# An antibody Fv against an XRE-family regulator

The binder covers a largely helical surface of an XRE-family transcriptional regulator from Terriglobia, where charged side chains lie among patches of leucine, valine and proline. The target sequence may be one domain of the protein. Every structure and binding effect described here is inferred by computation, not observed in an experiment.

Target: MTFDDLRARLISNLRLRVRSGEVTERSLARLTGVSQPHLHHILKGKRKLSLEMADLILRRLDMSVVDLLSPEELRERRPHR

Starting Fv: VH: EVQLVESGGGLVQPGKSLKLSCEASGFKISDDSMHWVRQAPGRGLESVAYINRDLDLTKYADAVKGRFTVSRDNAKNLLFLQMNILKSEDTAMYYCARKRYQALYWGQGTMVTVSS VL: DIQMTQSPSSLPASLGDRVTINCQASQDVSNKLNWYQQKPGKAPKLLIYYAINLEDGVPSRFSGSGSGRDSSFTISSLESEDIGSYYCQQGFSMLTTFGPGTKLEIK

Predicted starting complex, target first:
Amino acid sequence: MTFDDLRARLISNLRLRVRSGEVTERSLARLTGVSQPHLHHILKGKRKLSLEMADLILRRLDMSVVDLLSPEELRERRPHR
Amino acid sequence: EVQLVESGGGLVQPGKSLKLSCEASGFKISDDSMHWVRQAPGRGLESVAYINRDLDLTKYADAVKGRFTVSRDNAKNLLFLQMNILKSEDTAMYYCARKRYQALYWGQGTMVTVSS
Amino acid sequence: DIQMTQSPSSLPASLGDRVTINCQASQDVSNKLNWYQQKPGKAPKLLIYYAINLEDGVPSRFSGSGSGRDSSFTISSLESEDIGSYYCQQGFSMLTTFGPGTKLEIK
Repeated sequence: MTFDDLRARLISNLRLRVRSGEVTERSLARLTGVSQPHLHHILKGKRKLSLEMADLILRRLDMSVVDLLSPEELRERRPHR
Repeated sequence: EVQLVESGGGLVQPGKSLKLSCEASGFKISDDSMHWVRQAPGRGLESVAYINRDLDLTKYADAVKGRFTVSRDNAKNLLFLQMNILKSEDTAMYYCARKRYQALYWGQGTMVTVSS
Repeated sequence: DIQMTQSPSSLPASLGDRVTINCQASQDVSNKLNWYQQKPGKAPKLLIYYAINLEDGVPSRFSGSGSGRDSSFTISSLESEDIGSYYCQQGFSMLTTFGPGTKLEIK
């Protein structure tokens, strides 16, 4: 799994949130501090989502990279003490 | 030793206001998103309010929108629910909950009864 | 809003039975499906998070499966202490929603 894979999963997650009406492209742009046209291009795949913006989005939506993993990938990452 | 303790419930008349508090211990309330969830007697669980850790985003159930306000005092480690214009359908056990792994960790609840 | 359905609504079962409760979301919620047990007079307790992960201190007879829209919760061998109500929950949206609940009764 690469950072490009995680980036694609985050974009897919954001598209689901917009389609469902949980957030709008305008509200996501406000949460990240970028213009709405810039965010629109990111969601359409015309611009690359930077690591800094991805981290900000995760934080603002109360997510972490763990939220982008499949149930199987999560089960394989059992914490040890 | 993480605990959430709700308080401020009681019997109130319709149209009146009530403010619930939730005291958190064992973690900083500023580090986590927080929820209020209610359960009417004999009924299921219903989300009421959400507040993110950055304090710039709140969400409310349609049934309480415009009447309830969630807030917190990070210095005192307290979460609040201001309930205005109370209705009989607001009668429920009210739970404070901490969000981790996109799942909820619950307090023991405080009962609110709205009755003439 | 993401609607959650849950079946059955009531589940009478015998000690030692394998019990399965099903949950469905109205849209894809990825792996954000959680399960709670609520015993009478008590607050809900988290059992399963992210569809399959067992919360610490929860007996291994409890398990979860599913992803996307669907999740199942299973008790491999029912014990008397398992009486109560079980709720699924989607954690995908900020204002989360719950299934209507399943009342598990020992018969």

HC and LC mark residues of the antibody's heavy and light chains, numbered sequentially along each chain; residues without either label belong to the target. Each step makes one or more swaps in the incumbent, the best design so far, and is judged against it.

At the start, the heavy chain meets Arg59, Arg60, Asp62 and Asp67, mostly through polar contacts. LC CDR3 lies against Asn13, Leu16, Arg17 and Glu22, while LC CDR1 and CDR2 cover the stretch from Val66 to Arg75.

## 1. HC Ser33 and HC Asp54

With asparagine in place of HC Ser33 and glutamine in place of HC Asp54, the complex is predicted to be about as tight as the incumbent's. In CDR1, HC Asn33 keeps the serine's hydrogen bond to Asp62. In CDR2, HC Gln54 trades a salt bridge with Arg60 for a hydrogen bond to the Arg59 backbone. Neutral polar groups appear adequate at both sites, but the incumbent stays.

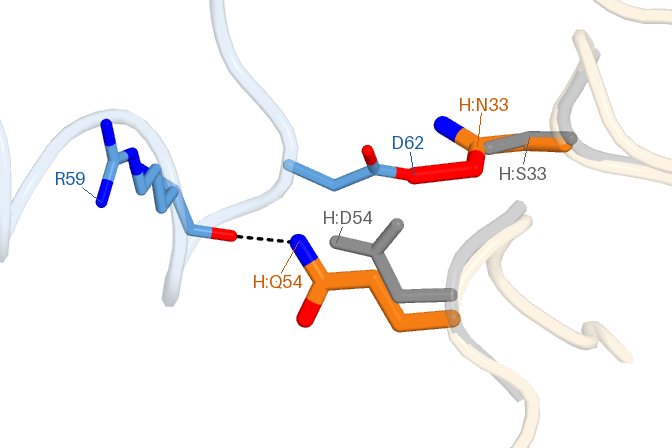
HC Ser33 to asparagine and HC Asp54 to glutamine near Arg59 and Asp62, with the old binder laid onto the new pose, old side chains gray, new ones orange and target residues blue. Dashes in these pictures mark polar contacts in a single prediction; the discussion ignores those that don't recur across predictions.

## 2. LC Asn31 and LC Phe92

Should leucine in place of LC Asn31 and methionine in place of LC Phe92 be adopted, the target is expected to be held more weakly. LC Leu31 packs against Pro71 and Leu74 but cannot make the asparagine's hydrogen bond to the Leu69 backbone. LC Met92 keeps a backbone hydrogen bond to Arg17, yet loses the ring's packing against Asn13, Leu16 and Arg17. The pose also shifts, and either swap could be responsible. Neither is kept.

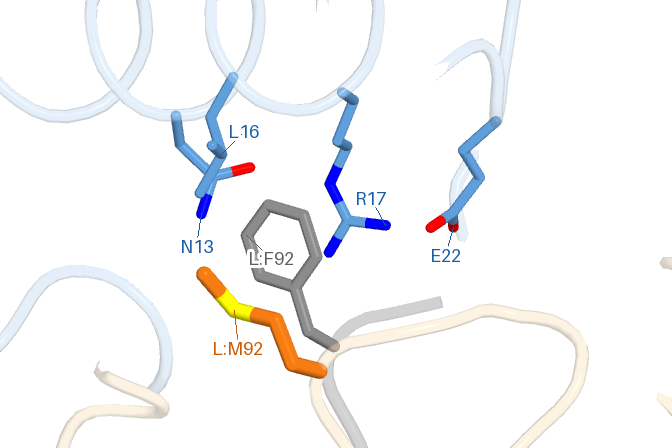
LC Phe92 to methionine, with Asn13, Leu16, Arg17 and Glu22.

## 3. HC Asp54 and LC Phe92

Next to the incumbent, a variant with glutamine in place of HC Asp54 and leucine in place of LC Phe92 is predicted to bind worse. HC Gln54 rests against Arg59, with no salt bridge to Arg60. LC Leu92 still touches Leu16 and Arg17 but no longer reaches Asn13. Because the glutamine was tolerated in step 1, suspicion falls on the smaller leucine, though it is not tested alone. Both swaps are dropped.

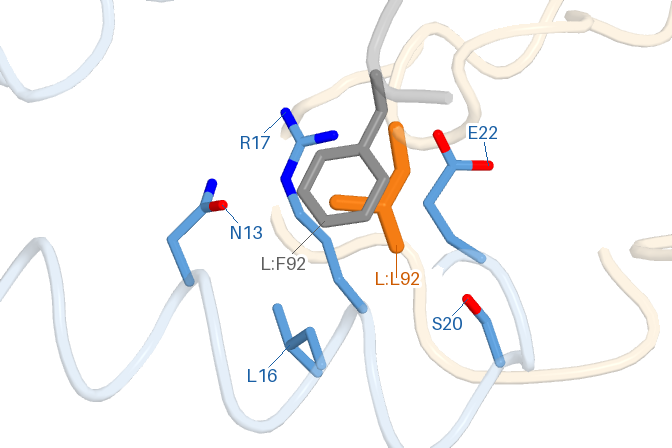
LC Phe92 to leucine, with Asn13, Leu16, Arg17, Ser20 and Glu22.

## 4. HC Asp54

The variant with tyrosine in place of HC Asp54 probably binds about equally, by prediction. The salt bridge to Arg60 gives way to a hydrogen bond with Arg59 and packing against both arginines. An aromatic ring can lie along an arginine side chain, which may repay the lost charge pair. The incumbent is unchanged.

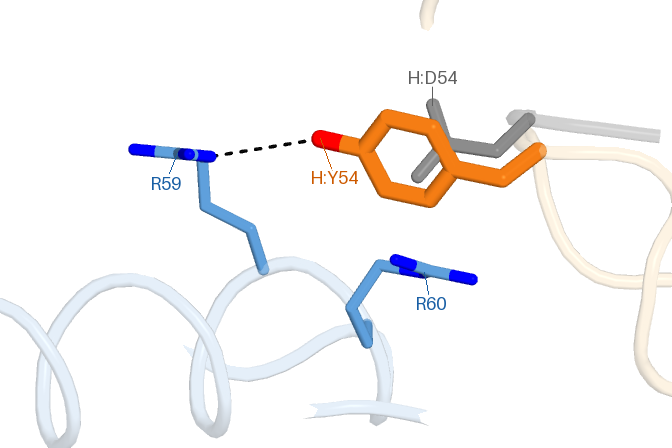
HC Asp54 to tyrosine, with Arg59 and Arg60.

## 5. LC Ile52 and LC Phe92

With leucine in place of LC Ile52 and tyrosine in place of LC Phe92, the modelled grip is looser than before. LC Leu52, in CDR2, still touches Arg75 but loses its backbone hydrogen bond there and its contact with Pro71. LC Tyr92 retains the backbone bond to Arg17 without the phenylalanine's packing. Its hydroxyl may be hard to accommodate, although both sites lose contact and either could explain the result. The pair is set aside.

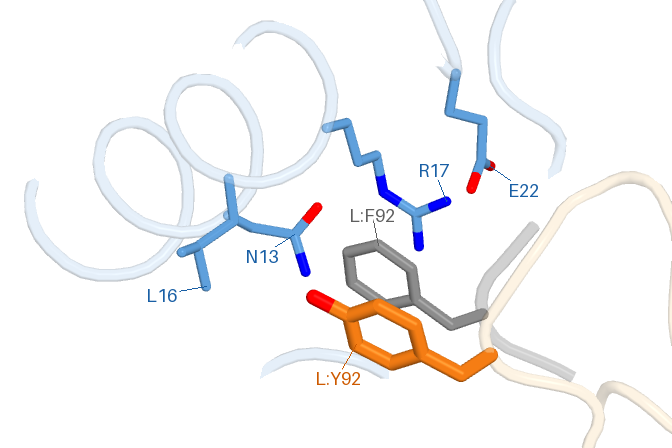
LC Phe92 to tyrosine, with Asn13, Leu16, Arg17 and Glu22.

## 6. HC Ser33

Following a swap to aspartate in place of HC Ser33, predicted binding is greatly reduced. The complex can no longer be placed reliably, so there are no new contacts to read. The serine hydrogen-bonds to Asp62, as did asparagine. Aspartate is about the size of asparagine but would set one carboxylate against another, making repulsion the likely cause. Serine stays.

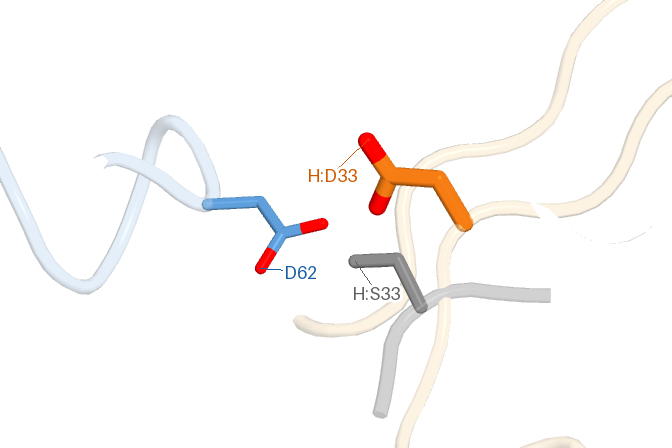
HC Ser33 to aspartate, with Asp62.

## 7. HC Ser33 and LC Phe92

With isoleucine in place of HC Ser33 and tyrosine in place of LC Phe92, the complex is predicted to be far less tight than the incumbent's, and its arrangement is uncertain. Isoleucine is branched and offers Asp62 no side-chain hydrogen bond. The tyrosine accompanied a milder loss in step 5, which suggests that isoleucine adds to the damage without proving it. Neither swap survives.

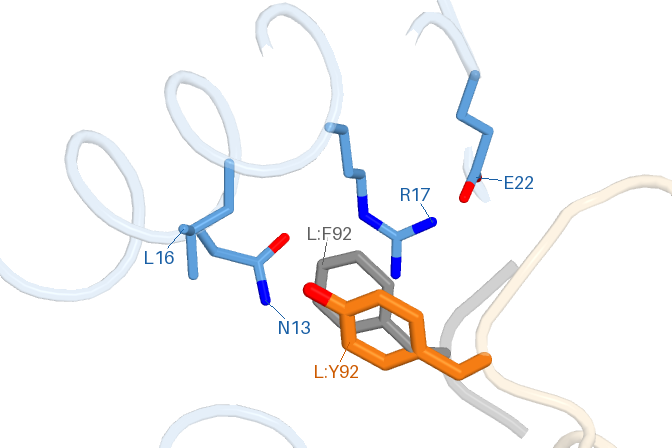
LC Phe92 to tyrosine, shown with Asn13, Leu16, Arg17 and Glu22.

## 8. HC Asp56 and LC Phe92

Should serine in place of HC Asp56 and lysine in place of LC Phe92 be adopted, the target is expected to be held much more weakly. No dependable pose emerges. Serine cannot reproduce the CDR2 aspartate's salt bridge with Arg60, and lysine would bring a positive charge to where the ring lay against Leu16 and Arg17. Both are plausible liabilities, and the incumbent stands.

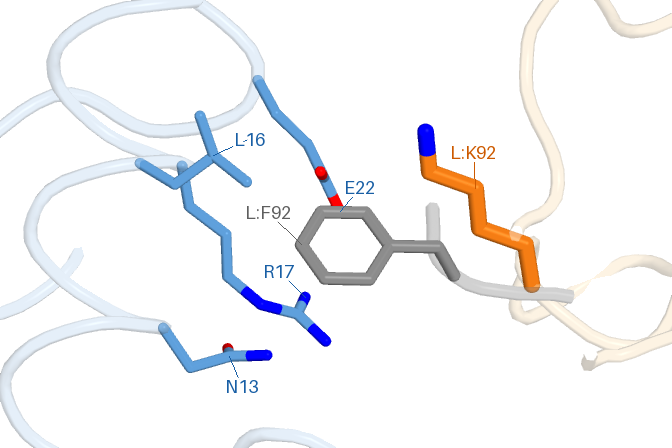
LC Phe92 to lysine, with Asn13, Leu16, Arg17 and Glu22.

## 9. HC Lys59 and LC Ala51

Next to the incumbent, a variant with alanine in place of HC Lys59 and tryptophan in place of LC Ala51 is predicted to bind about equally well. Both sites are in CDR2 loops, at the margin of the interface. The lysine only grazes Glu22, and the alanine makes no lasting contact. The tryptophan turns a faint touch on Pro71 into real packing, but added contact need not bring a net gain. The swaps are not kept.

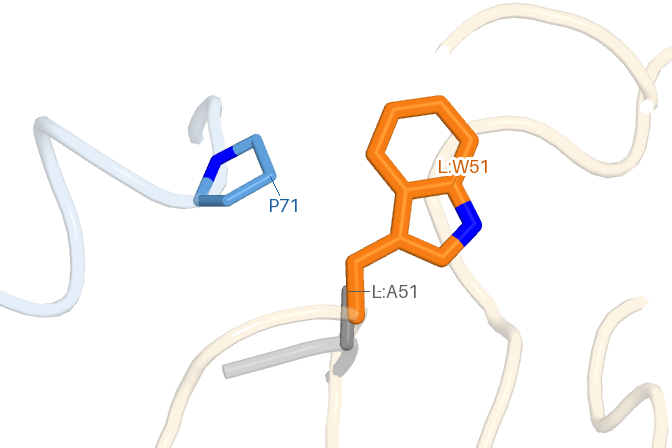
LC Ala51 to tryptophan, with Pro71.

## 10. LC Tyr50

The variant with glutamate in place of LC Tyr50 is modelled as probably binding about equally. The CDR2 tyrosine packs against Val66 and Leu74 and hydrogen-bonds to Asp67. Glutamate gives that up and sits near the like charge of Asp67, but gains a salt bridge with Arg78. That bridge may compensate, though the contacts do not fully explain so little change. Tyrosine remains.

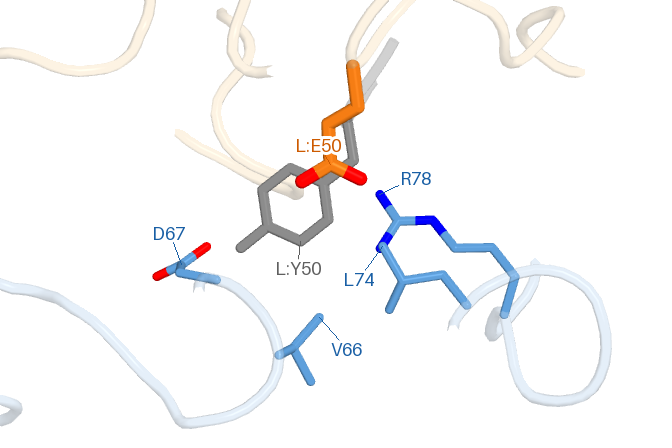
LC Tyr50 to glutamate, with Val66, Asp67, Leu74 and Arg78.

## 11. LC Ser93

With lysine in place of LC Ser93, the predicted grip is looser than before. The CDR3 serine only brushes Arg17 and Glu22. Lysine lies against Glu22 without forming a salt bridge, so it may bring bulk and charge close to Arg17 for little return. The swap is discarded.

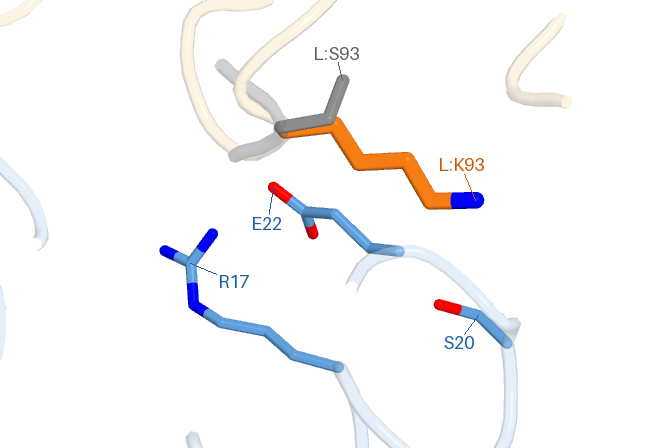
LC Ser93 to lysine, with Arg17, Ser20 and Glu22.

## 12. HC Gln102

Following a swap to arginine in place of HC Gln102, predicted binding is enhanced. This CDR3 glutamine hydrogen-bonds to Asp67 and the Asp62 backbone, whereas the arginine makes only slight contact with Asp67. Elsewhere, LC Gln27 gains contacts with Leu16 and Ser20, while LC Tyr50 loses its bond to Asp67. The local contacts do not explain the gain, though a positive charge near these aspartates may help. This variant becomes the incumbent.

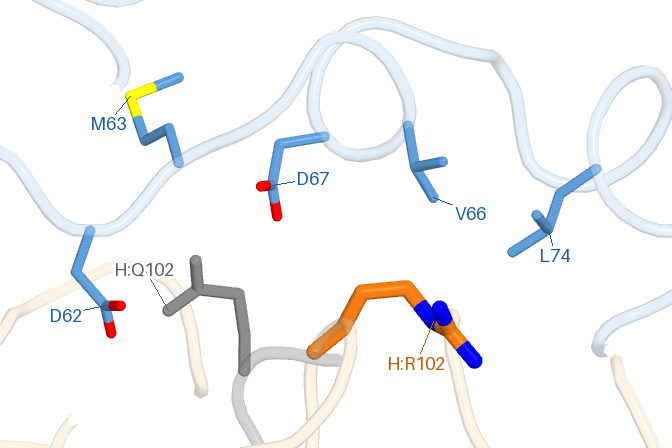
HC Gln102 to arginine, with Asp62, Met63, Val66, Asp67 and Leu74.

## 13. HC Asp54 and LC Met94

With glutamate in place of HC Asp54 and phenylalanine in place of LC Met94, the complex is predicted to be tighter than the incumbent's. HC Asp54 now pairs with Arg59, and glutamate preserves that salt bridge. In CDR3, LC Phe94 keeps the methionine's packing and backbone hydrogen bond at Glu22 and also reaches Leu61. The added hydrophobic contact is an attractive explanation, but neither swap is isolated. Both are carried forward.

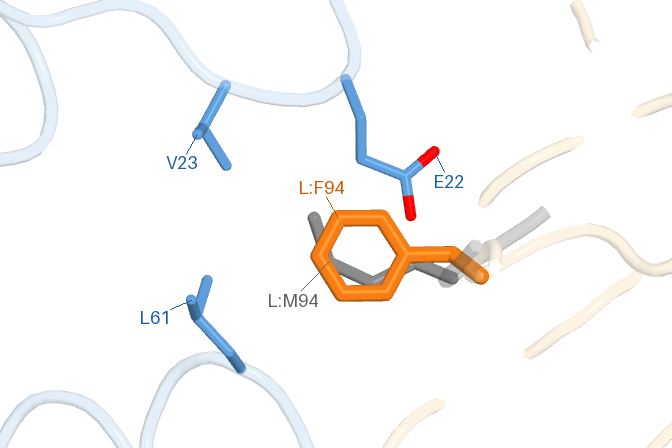
LC Met94 to phenylalanine, with Glu22, Val23 and Leu61.

## 14. HC Asn52 and LC Lys32

Should histidine in place of HC Asn52 and tyrosine in place of LC Lys32 be adopted, the target is expected to be held more tightly. The CDR2 asparagine rests against Asp62; histidine instead packs against Arg60 and hydrogen-bonds to the backbone of Arg59 and Arg60. In CDR1, LC Tyr32 keeps the lysine's packing and hydrogen bond at Asp67 and adds a hydrogen bond to Asn13. HC Lys99 also regains its salt bridge with Asp62. Each ring combines packing with polar bonding, so either may contribute, and both join the incumbent.

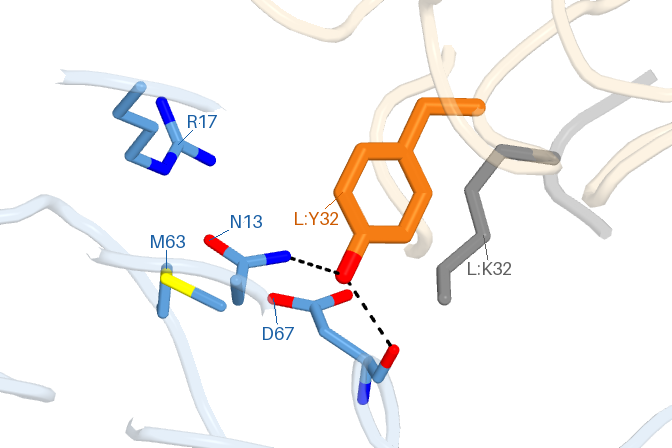
LC Lys32 to tyrosine, with Asn13, Arg17, Met63 and Asp67.

## 15. HC Leu55

Next to the incumbent, the variant with isoleucine in place of HC Leu55 is predicted to bind about equally well. Both isomers pack against Leu31 and Arg60 from CDR2, suggesting that the branch point matters little here. Leucine stays.

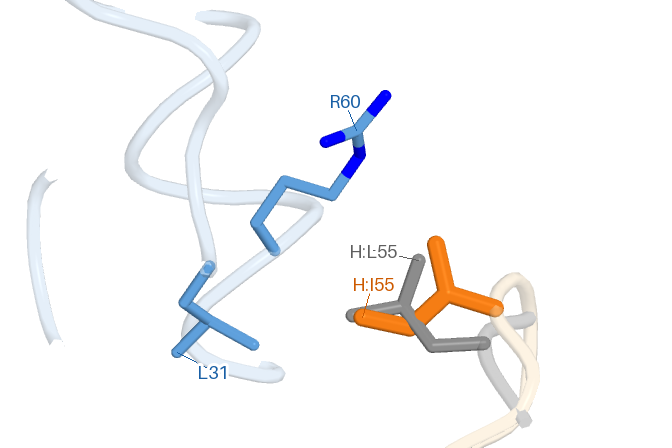
HC Leu55 to isoleucine, with Leu31 and Arg60.

## The resulting design

The best design is the one from step 14, carrying HC His52, HC Glu54, HC Arg102, LC Tyr32 and LC Phe94. It is predicted to bind far better than the starting Fv, and its interface is modelled with confidence.

Final Fv: VH: EVQLVESGGGLVQPGKSLKLSCEASGFKISDDSMHWVRQAPGRGLESVAYIHRELDLTKYADAVKGRFTVSRDNAKNLLFLQMNILKSEDTAMYYCARKRYRALYWGQGTMVTVSS VL: DIQMTQSPSSLPASLGDRVTINCQASQDVSNYLNWYQQKPGKAPKLLIYYAINLEDGVPSRFSGSGSGRDSSFTISSLESEDIGSYYCQQGFSFLTTFGPGTKLEIK

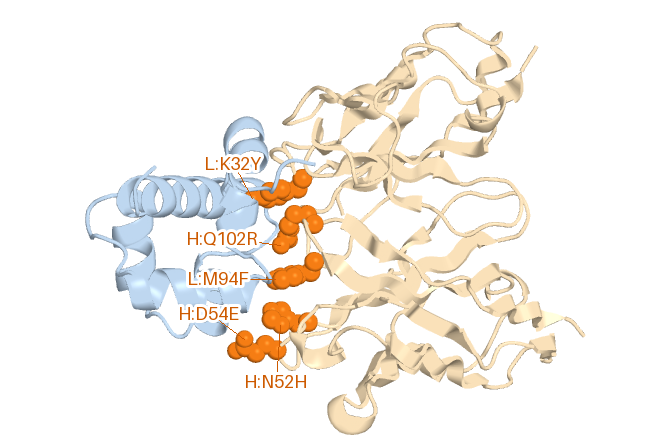
The whole final complex, with the target pale blue, the binder pale orange and side chains that differ from the start as orange spheres.

## What this target wants

The predictions favor hydrogen-bond donors and positive charge around Asp62 and Asp67. In the final model, HC Ser33 and HC Tyr50 hydrogen-bond to Asp62, HC Arg53 and HC Lys99 form salt bridges with it, and HC Arg102 now forms one with Asp67. HC position 33 appears to need a small, neutral polar side chain: avoid aspartate, and probably isoleucine.

Beside Arg59 and Arg60, the favored design pairs HC His52 with HC Glu54 and places a branched hydrophobic residue at HC position 55. HC position 54 is permissive, accepting an acid, an amide or an aromatic ring.

On the light chain, the predictions favor aromatic rings: LC Tyr32 between Asn13 and Asp67, LC Phe94 against Leu31 and Leu61, and LC Phe92 against Leu16 and Arg17. Every variant replacing LC Phe92 fares worse, though always alongside another swap, so keeping it is the cautious choice. Avoid lysine at LC position 93, and expect little from added bulk at the rim near Pro71.